# Fitting a helical minibinder to a flagellar rod protein

An arginine flanked by glutamates marks one edge of this site, beside a helical surface rich in methionine, leucine and valine. The target is the flagellar basal-body rod protein FlgF/FlgG from Fluviicoccus, and the binder is an 80-residue miniprotein. All structures here are computed, and every change in binding is a prediction rather than a measurement.

Target: MSDVIMQLADVMQREVDSVARIAQNAANVATAGYKARIDFSRLLTATGNDASSGAQVIQEWGASDAGYIDLTDGVLKVTGQDTDLAASGKGWFVVSGGGQQWLTRDGRFRIDANGFLQTRDGLAVMGEEGPLRPGTSGFQITTDGRLIVHGQETGRIRMARVEDARQLVGNGNGLYRLPAAPAWMAAEGIHQGMLEGSNVSVSTDMVRLLEKTRHIESVQRALQSYDAILNSGINQIGKE

Starting binder: MPEKELDELADKFKEKLKKALKTEDPEEKKKLFKEAADIASEYVKLLKKNIDNYPSFKELVILQIRLMEVFIKIIIKEYQ

Here is the predicted structure of the unmutated complex.
């Protein structure tokens, strides 16, 4: 009896957490650089058909049903704003403020009154030798991340590599932290005048919701069958 | 038999969505996404009508319904 109740409680908690991750994705479908929260469940992946990719991902991420962040690139969108940047590769922008650093794929930047490149929340966009300072106008960012002002290289965008997506902790605003210091990488695939869109797939998440409803139906039927077995046992005892 | 009807609608949605994603003609793509949204709307209506079939999970299914409605609106807006 208690083992069945414990199993049902575990299923309920996993389904609540999964729906919460889907809700977070829905709230961020239009958020530049947002990386979708993905479920993994050993049961769902074990019943899947692609053992090489699905099972491998679960084995690498360990035993938890905590979910993980989908690192696939979002679609690039042309904006025409010189302060908008996108990265089409493995690197993450590094932003800093208040003695803390974050990683982001959200390249919606602006230039402050002192000529520094910042996020809308005032976090400095980091170069390899400190905060980037393009000045008040007339700058270019090359695909390898060099900051060019008046024809001269004045800096280079710092990029971080994320080796283990399970260690990323998001703040809900498209900023991420690693528990350990990030590994640096050379910038590549930088696109000025563009933004990376969210990689949330509304169609995929809708299908996941439909499948979770079927799972709940199966669990509900199992609970009803268990109740029927208990009632049958009580009736057998009563016949004495 | 609402579980069987729900499963059939879910399968129809998945098939229509798969076709819409593969279609390159923009007008046919719009039509297919509209049809998928209509199927999903019917699924939601049927699930709401039968919410009492989930007494142990009623609040979770209500949350799922709310999210499905959000996604249906997004699909419709993106392809109108």
């Amino acid at each position: 009896m208690s083992d069945v109740i414990m199993q049902l409680a575990d299923v309920m908690q996993r389904e609540v957490d999964s729906v919460a991750r889907i809700a977070q994705n829905a709230a961020n479908v239009a958020t530049a650089g947002y990386k979708a929260r993905i479920d993994f469940s050993r049961l769902l992946t074990a019943t899947g058909n692609d053992a090489s990719s699905g099972a491998q991902v679960i084995q690498e991420w360990g035993a938890s049903d905590a979910g993980y962040i989908d690192l696939t690139d979002g679609v690039l969108k042309v904006t025409g704003q010189d302060t908008d940047l996108a990265a089409s590769g493995k690197g993450w922008f590094v932003v800093s403020g208040g003695g803390q650093q974050w990683l982001t794929r959200d390249g919606r930047f602006r230039i402050d009154a002192n000529g520094f490149l910042q996020t809308r929340d005032g976090l400095a966009v980091m170069g390899e030798e400190g905060p980037l300072r393009p000045g008040t106008s007339g700058f270019q960012i090359t695909t390898d991340g060099r900051l060019i002002v008046h024809g001269q290289e004045t800096g280079r965008i710092r990029m971080a590599r994320v080796e283990d997506a399970r260690q990323l902790v998001g703040n809900g605003n498209g900023l991420y932290r690693l528990p350990a210091a990030p590994a640096w990488m050379a910038a590549e695939g930088i696109h000025q005048g563009m933004l990376e869109g969210s990689n949330v797939s509304v169609s995929t998440d809708m299908v996941r919701l439909l499948e979770k409803t079927r799972h709940i139906e199966s669990v509900q039927r199992a609970l009803q069958s268990y109740d029927a077995i208990l009632n049958s046992g009580i009736n057998q005892i009563g016949k004495e | 038999m609402p579980e069987k009807e729900l499963d059939e609608l879910a399968d129809k949605f998945k098939e229509k969505l798969k076709k819409a994603l593969k279609t390159e003609d923009p007008e046919e793509k719009k039509k297919l996404f509209k049809e998928a949204a209509d199927i999903a709307s019917e699924y939601v209506k049927l699930l709401k009508k039968n919410i009492d079939n989930y007494p142990s999970f009623k609040e979770l299914v209500i949350l799922q319904i709310r999210l499905m409605e959000v996604f249906i609106k997004i699909i419709i807006k993106e392809y109108q």

Each variant is built on the running best, initially the starting binder, and compared with it. Replacements are always in the binder, and residues numbered above 200 always belong to the target.

## 1. F33Y, N53K, M68F

With F33Y, N53K and M68F, the variant ranks far worse and has no reliable pose. Binder Phe33 and Asn53 start with little or no target contact, whereas Met68 lies against Met206, Leu209 and Leu210. A rigid ring may fit poorly where flexible methionine sat, though that replacement is not tested alone.

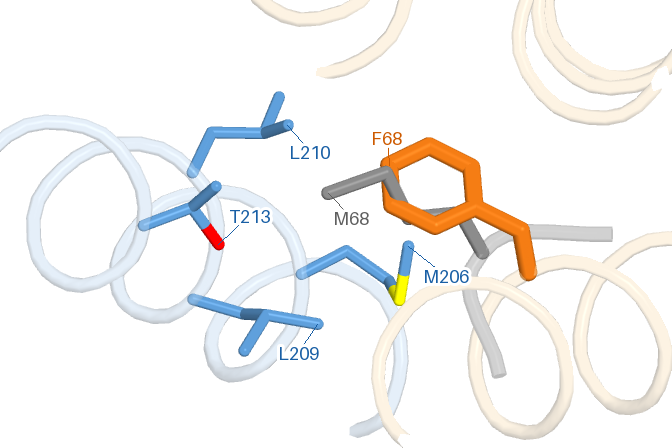
M68F beside target Met206, Leu209 and Leu210, with the old side chain gray, the new one orange and target residues blue. These views use one predicted model apiece and draw its polar contacts as dashes; the text counts only contacts that most of the models share.

## 2. F13E, K14Q, Y43V

F13E, K14Q and Y43V rank far worse, leaving the binder's placement uncertain. Binder Phe13 covered Met206, Val207 and Leu210, Lys14 paired with Glu211, and Tyr43 touched Leu210. Putting charge on a nonpolar patch, removing a salt bridge and shortening a packing residue could each contribute.

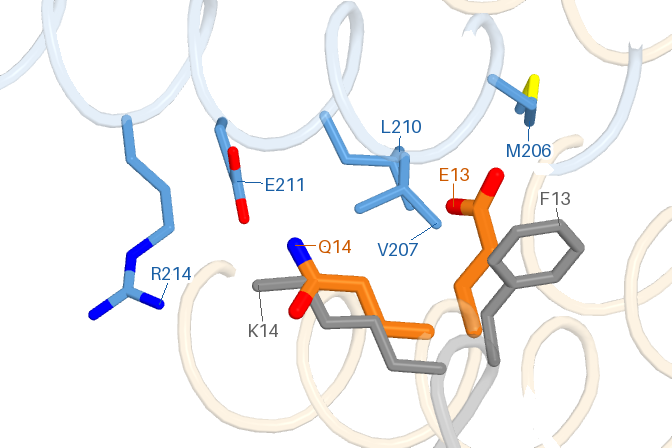
F13E and K14Q laid onto the earlier pose, near target Met206, Leu210 and Glu211.

## 3. D7N, P55N

The variant carrying D7N and P55N ranks far worse. Binder Asn7 hydrogen-bonds to Arg214 but cannot keep aspartate's salt bridge. In the binder's loop, Asn55 only grazes Gln220, where proline packed, and Ser56 loses its backbone hydrogen bond to that residue. Lost charge pairing and a looser loop are both plausible costs.

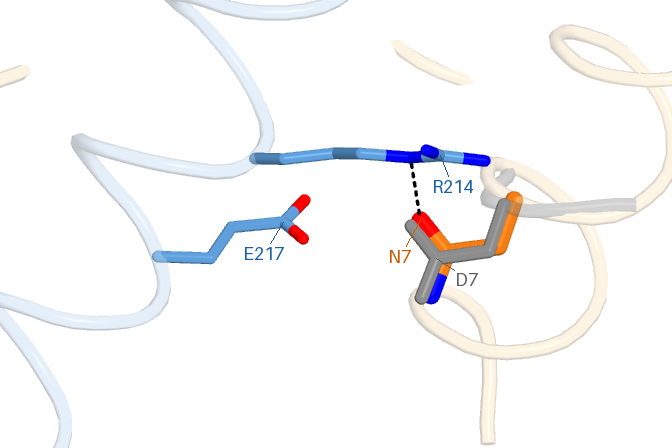
D7N next to target Arg214 and Glu217.

## 4. N53H, L67A

N53H with L67A ranks far worse. Binder Leu67 sat among target Ile22, Ala23 and Leu209, a space alanine is probably too small to fill. The binder adopts another pose, with Ala67 merely brushing target Met12, Gln220 and Leu223, and His53 making no lasting contact.

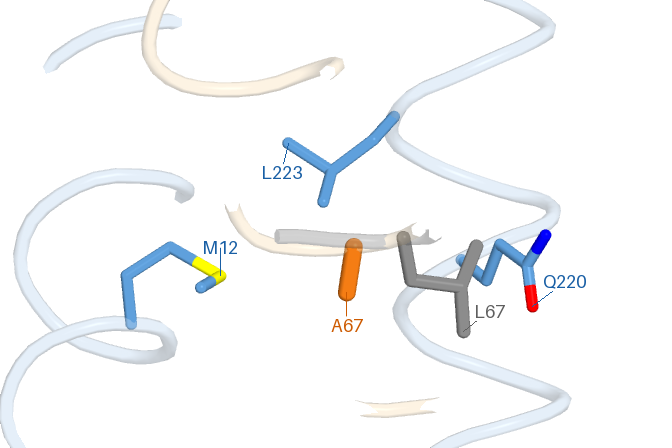
L67A near target Met12, Gln220 and Leu223, with the old binder laid onto the new pose.

## 5. A10L, Q64A, K73E

Together, A10L, Q64A and K73E rank far worse, and no dependable pose emerges. Binder Ala10 rested on Leu210, where leucine may be crowded. Gln64 packed on target Val19 and Leu209 and hydrogen-bonded to Thr213, a bond alanine's side chain cannot make. Binder Lys73 had no steady partner on the target.

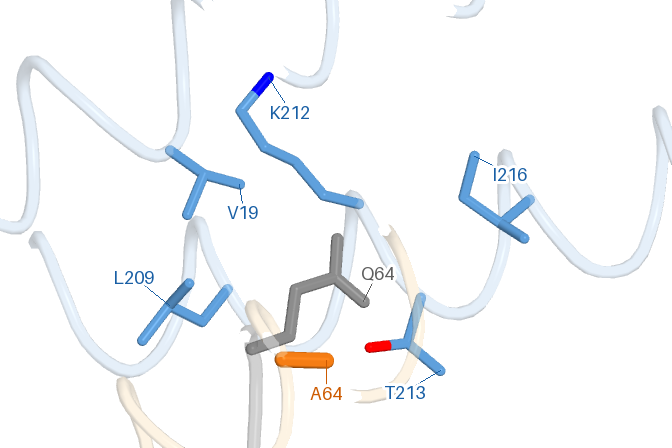
Q64A laid onto the earlier pose, near target Val19, Leu209 and Thr213.

## 6. E3P, N53K, M68F

Combining E3P with N53K and M68F also ranks far worse. In a different pose, binder Phe68 meets target Met12 and Val16 instead of methionine's partners around Leu209. Binder Pro3 lacks glutamate's contact with Glu217, and Lys53 finds no partner. This variant shares both N53K and M68F with the first, so their effects remain entangled.

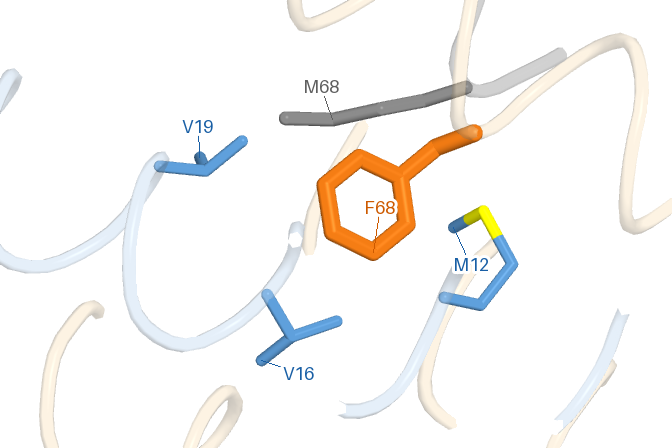
M68F near target Met12 and Val16, with the old binder laid onto the new pose.

## 7. F71L, I74N

F71L and I74N rank far better, and both enter the running best. Binder Leu71 keeps Val202, Asp205 and Met206 but gives up the ring's contacts with target Ile22, Ala26 and Leu209. Asn74 touches Val202 as isoleucine did. Nearby, binder Ile72 gains Met206 and Ile75 gains Ser203, suggesting that less bulk lets the third helix settle more comfortably.

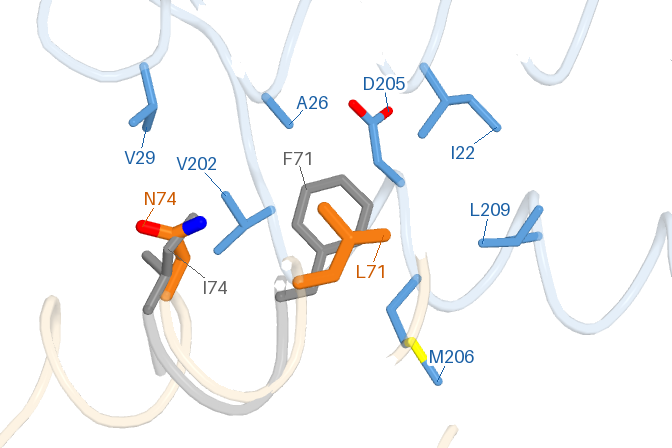
F71L and I74N near target Ala26, Val202, Asp205 and Met206.

## 8. D7S, L71F

Pairing D7S with L71F ranks far worse, without a trustworthy pose. Binder Asp7 lay against Arg214, and serine is shorter and uncharged. The return of phenylalanine beside Val202 and Met206 fits a preference for leucine there, but D7S clouds the comparison.

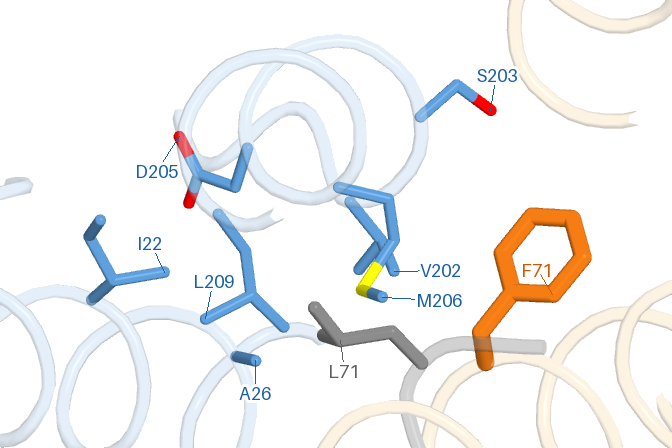
L71F beside target Val202, Asp205 and Met206.

## 9. P55N, L71I

P55N and L71I yield a variant that ranks far worse and cannot be placed with confidence. Isoleucine branches closer to the backbone than leucine and may sit awkwardly against Val202 and Met206. However, P55N again removes the proline that rests on Gln220, and could be responsible.

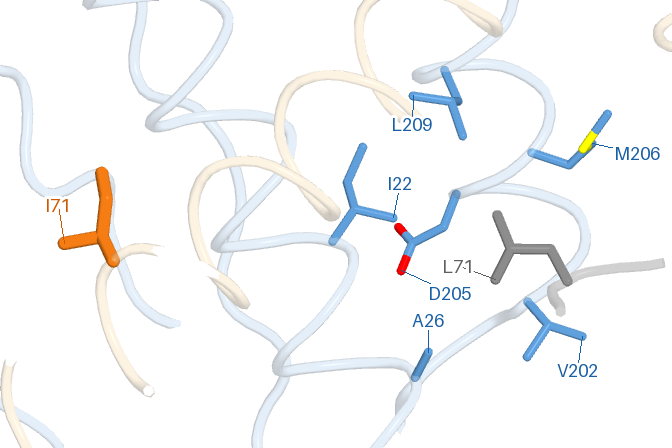
L71I laid onto the earlier pose, near target Val202, Asp205 and Met206.

## 10. L17F, F57D, L63F

With L17F, F57D and L63F, the variant ranks about the same and is not kept. Binder Phe17 adds Val207 to leucine's Ser203 contact, and Phe63 reaches target Ala23 as well as Val19. Asp57 abandons the ring's packing on target Met12, Ile216 and Val219, barely reaching Gln220. Gains and losses may cancel.

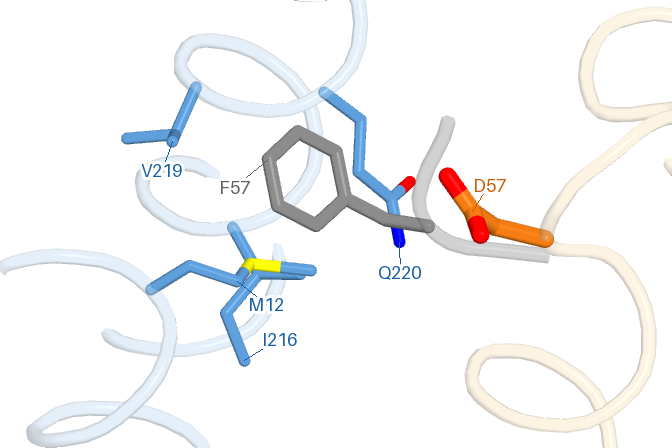
F57D beside target Met12, Ile216, Val219 and Gln220.

## 11. F13M, L21E, N74L

F13M, L21E and N74L rank better, and all three join the running best. Binder Met13 retains Met206 and Leu210 while releasing Val207, which Leu17 now covers. Glu21 hydrogen-bonds to Ser203, where leucine had no steady contact. Leu74 extends beyond Val202 to target Ala26 and Val29. The new polar bond and the wider nonpolar cover may both help.

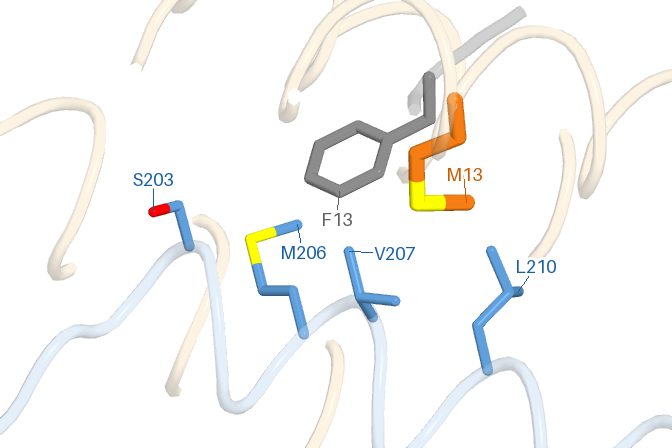
F13M near target Met206, Val207 and Leu210.

## 12. N53K, L67Q

The N53K and L67Q variant ranks far worse. Binder Leu67 occupied a nonpolar patch of target Val19, Ile22, Ala23 and Leu209. As the pose shifts, Gln67 hydrogen-bonds to target Glu15 and Thr213, while Lys53 stays unengaged. The new bonds apparently do not repay the lost packing.

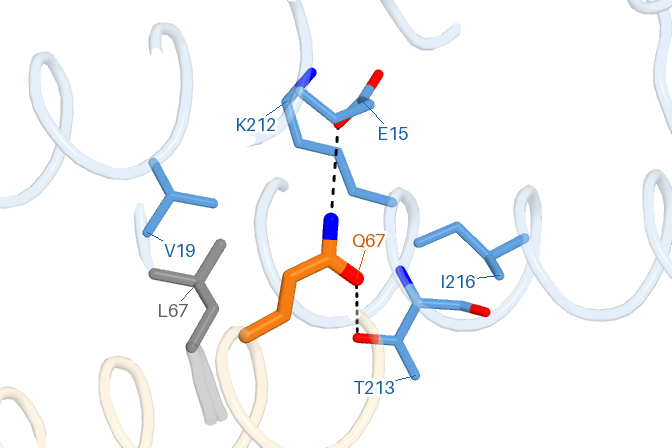
L67Q near target Glu15, Val19 and Thr213, with the old binder laid onto the new pose.

## 13. D7E, A10M

D7E plus A10M ranks far worse, and the pose becomes unreliable. Binder Asp7 formed a salt bridge with Arg214, while Ala10 fitted against Leu210 and Arg214. Both replacements lengthen side chains, so crowding is a reasonable guess even though the charge is conserved.

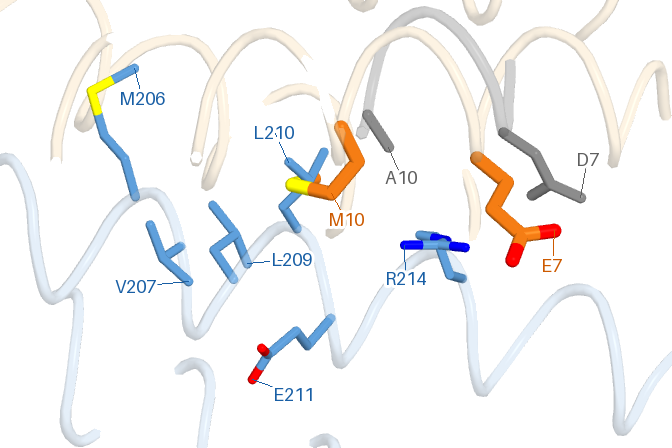
D7E and A10M laid onto the earlier pose, near target Leu210 and Arg214.

## 14. F33L, S56L

F33L and S56L rank worse. Binder Leu33 scarcely reaches Ser203, on which phenylalanine packed. Leu56 keeps the backbone hydrogen bond to Gln220 and gains Leu223, but loses serine's side-chain bond, and binder Pro55 slips off Gln220. A small polar residue may suit this loop position better.

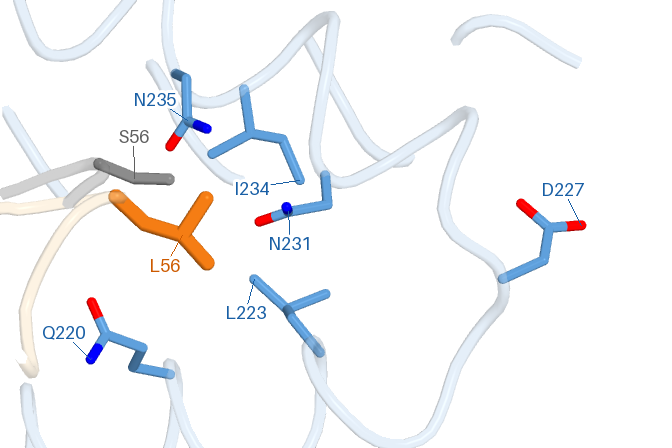
S56L beside target Gln220 and Leu223.

## 15. L17Y, L47D, F57I

The combination of L17Y, L47D and F57I ranks far worse. Binder Tyr17 only skims the surface that leucine covered around Ser203 and Val207, and Glu21 loses its hydrogen bond. Asp47 loses a faint Thr213 contact. Ile57 keeps target Met12 and Gln220 but not Ile216 or Val219. Packing thins at both ends of the site, which probably explains the decline.

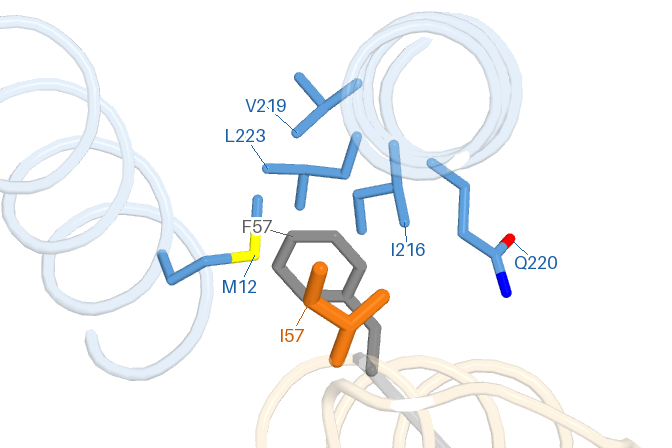
F57I near target Met12, Ile216, Val219 and Gln220.

## 16. D11E, M13Y, E21Q

With D11E, M13Y and E21Q, the design ranks far worse and docks differently. Binder Tyr13 leaves methionine's place on Met206 and Leu210 for target Met12 and Gln13, hydrogen-bonding to the backbone of target Ala9. Binder Gln21 trades Ser203 for target Met6, and position 11 remains unengaged. Since phenylalanine was accommodated at position 13, tyrosine's hydroxyl is a likelier problem than its ring.

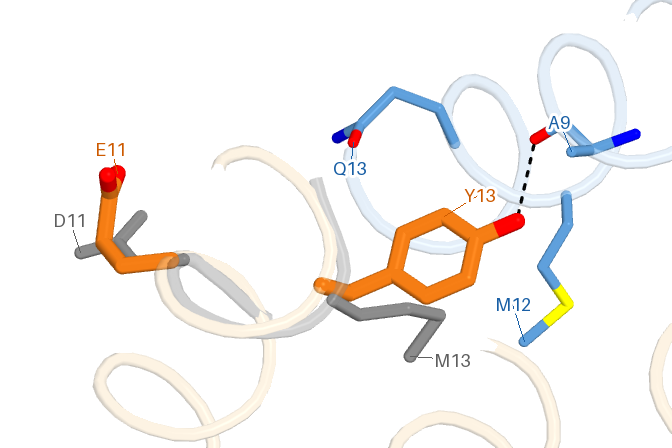
M13Y and D11E with target Ala9, Met12 and Gln13, the old binder laid onto the new pose.

## 17. A10E, F57Y

A10E and F57Y rank far worse. In a shifted pose, binder Glu10 keeps alanine's partners and forms a salt bridge with Arg214, but lies near the like-charged Glu217; Asp7 switches to Arg221. Tyr57 leaves the patch around Ile216 for Leu223 and Gln224, hydrogen-bonding to Asp227. These polar pairings may draw the binder out of register.

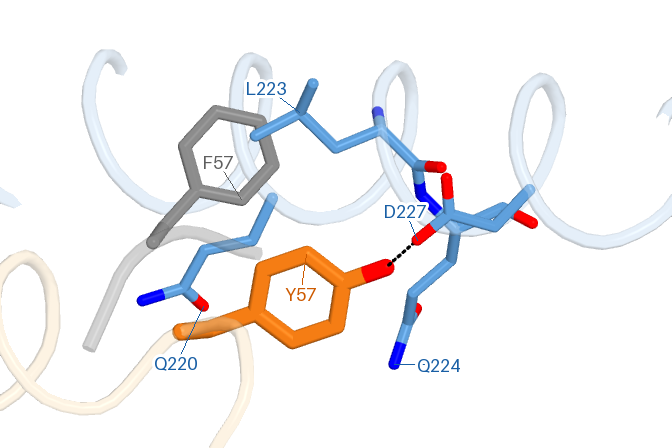
F57Y near target Leu223, Gln224 and Asp227, with the old binder laid onto the new pose.

## 18. Y43R, F57Y, L67Y

A variant with Y43R, F57Y and L67Y ranks far worse. The pose slides, and binder Arg43 exchanges packing on Leu210 for a salt bridge with Glu217. Tyr57 again bonds to Asp227, while Tyr67 bonds to target Glu15 and leaves target Ile22 and Ala23. Plentiful new contacts seem not to compensate for the displaced fit.

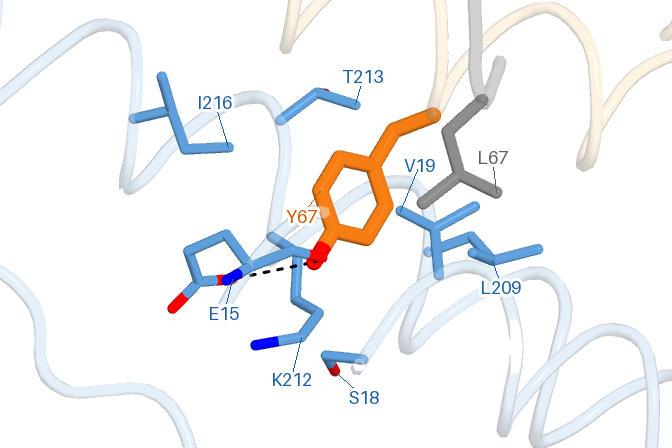
L67Y near target Glu15, Val19 and Thr213, with the old binder laid onto the new pose.

## What the target wants

The best design overall is variant 11, which ranks far better than the start and has a confidently predicted interface. It carries F13M, L21E, F71L and I74L, the last reached by way of asparagine.

Final binder: MPEKELDELADKMKEKLKKAEKTEDPEEKKKLFKEAADIASEYVKLLKKNIDNYPSFKELVILQIRLMEVLIKLIIKEYQ

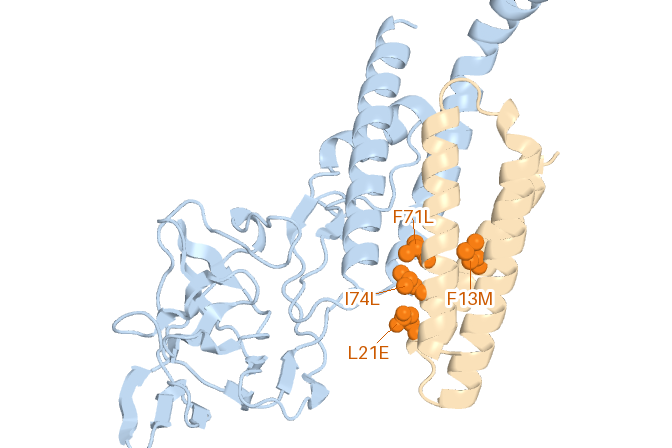
The whole final complex, with the target pale blue, the binder pale orange and the side chains that differ from the start as orange spheres.

The predictions favor a core of medium-sized nonpolar side chains, though every replacement was tested in combination. Binder Met13, Leu17 and Met68 cover the strip from Met206 to Leu210, Leu67 sits by target Ile22 and Ala23, and Leu71 and Leu74 flank Val202. Position 10 appears to need a small residue. Binder Phe57 covers Ile216 and Val219, although one variant loses that packing without a net cost.

Around this core, the predictions favor keeping binder Asp7 opposite Arg214, Lys14 opposite Glu211, Glu21 at Ser203, Gln64 at Thr213, and Pro55 and Ser56 at Gln220. They argue against larger residues at binder position 10, polar groups at 13, tyrosine at 57, rings at 68 or 71, and shrinking Leu67 or making it polar. Above all, they disfavor extra hydrogen bonds and salt bridges that come with displacement of the nonpolar core.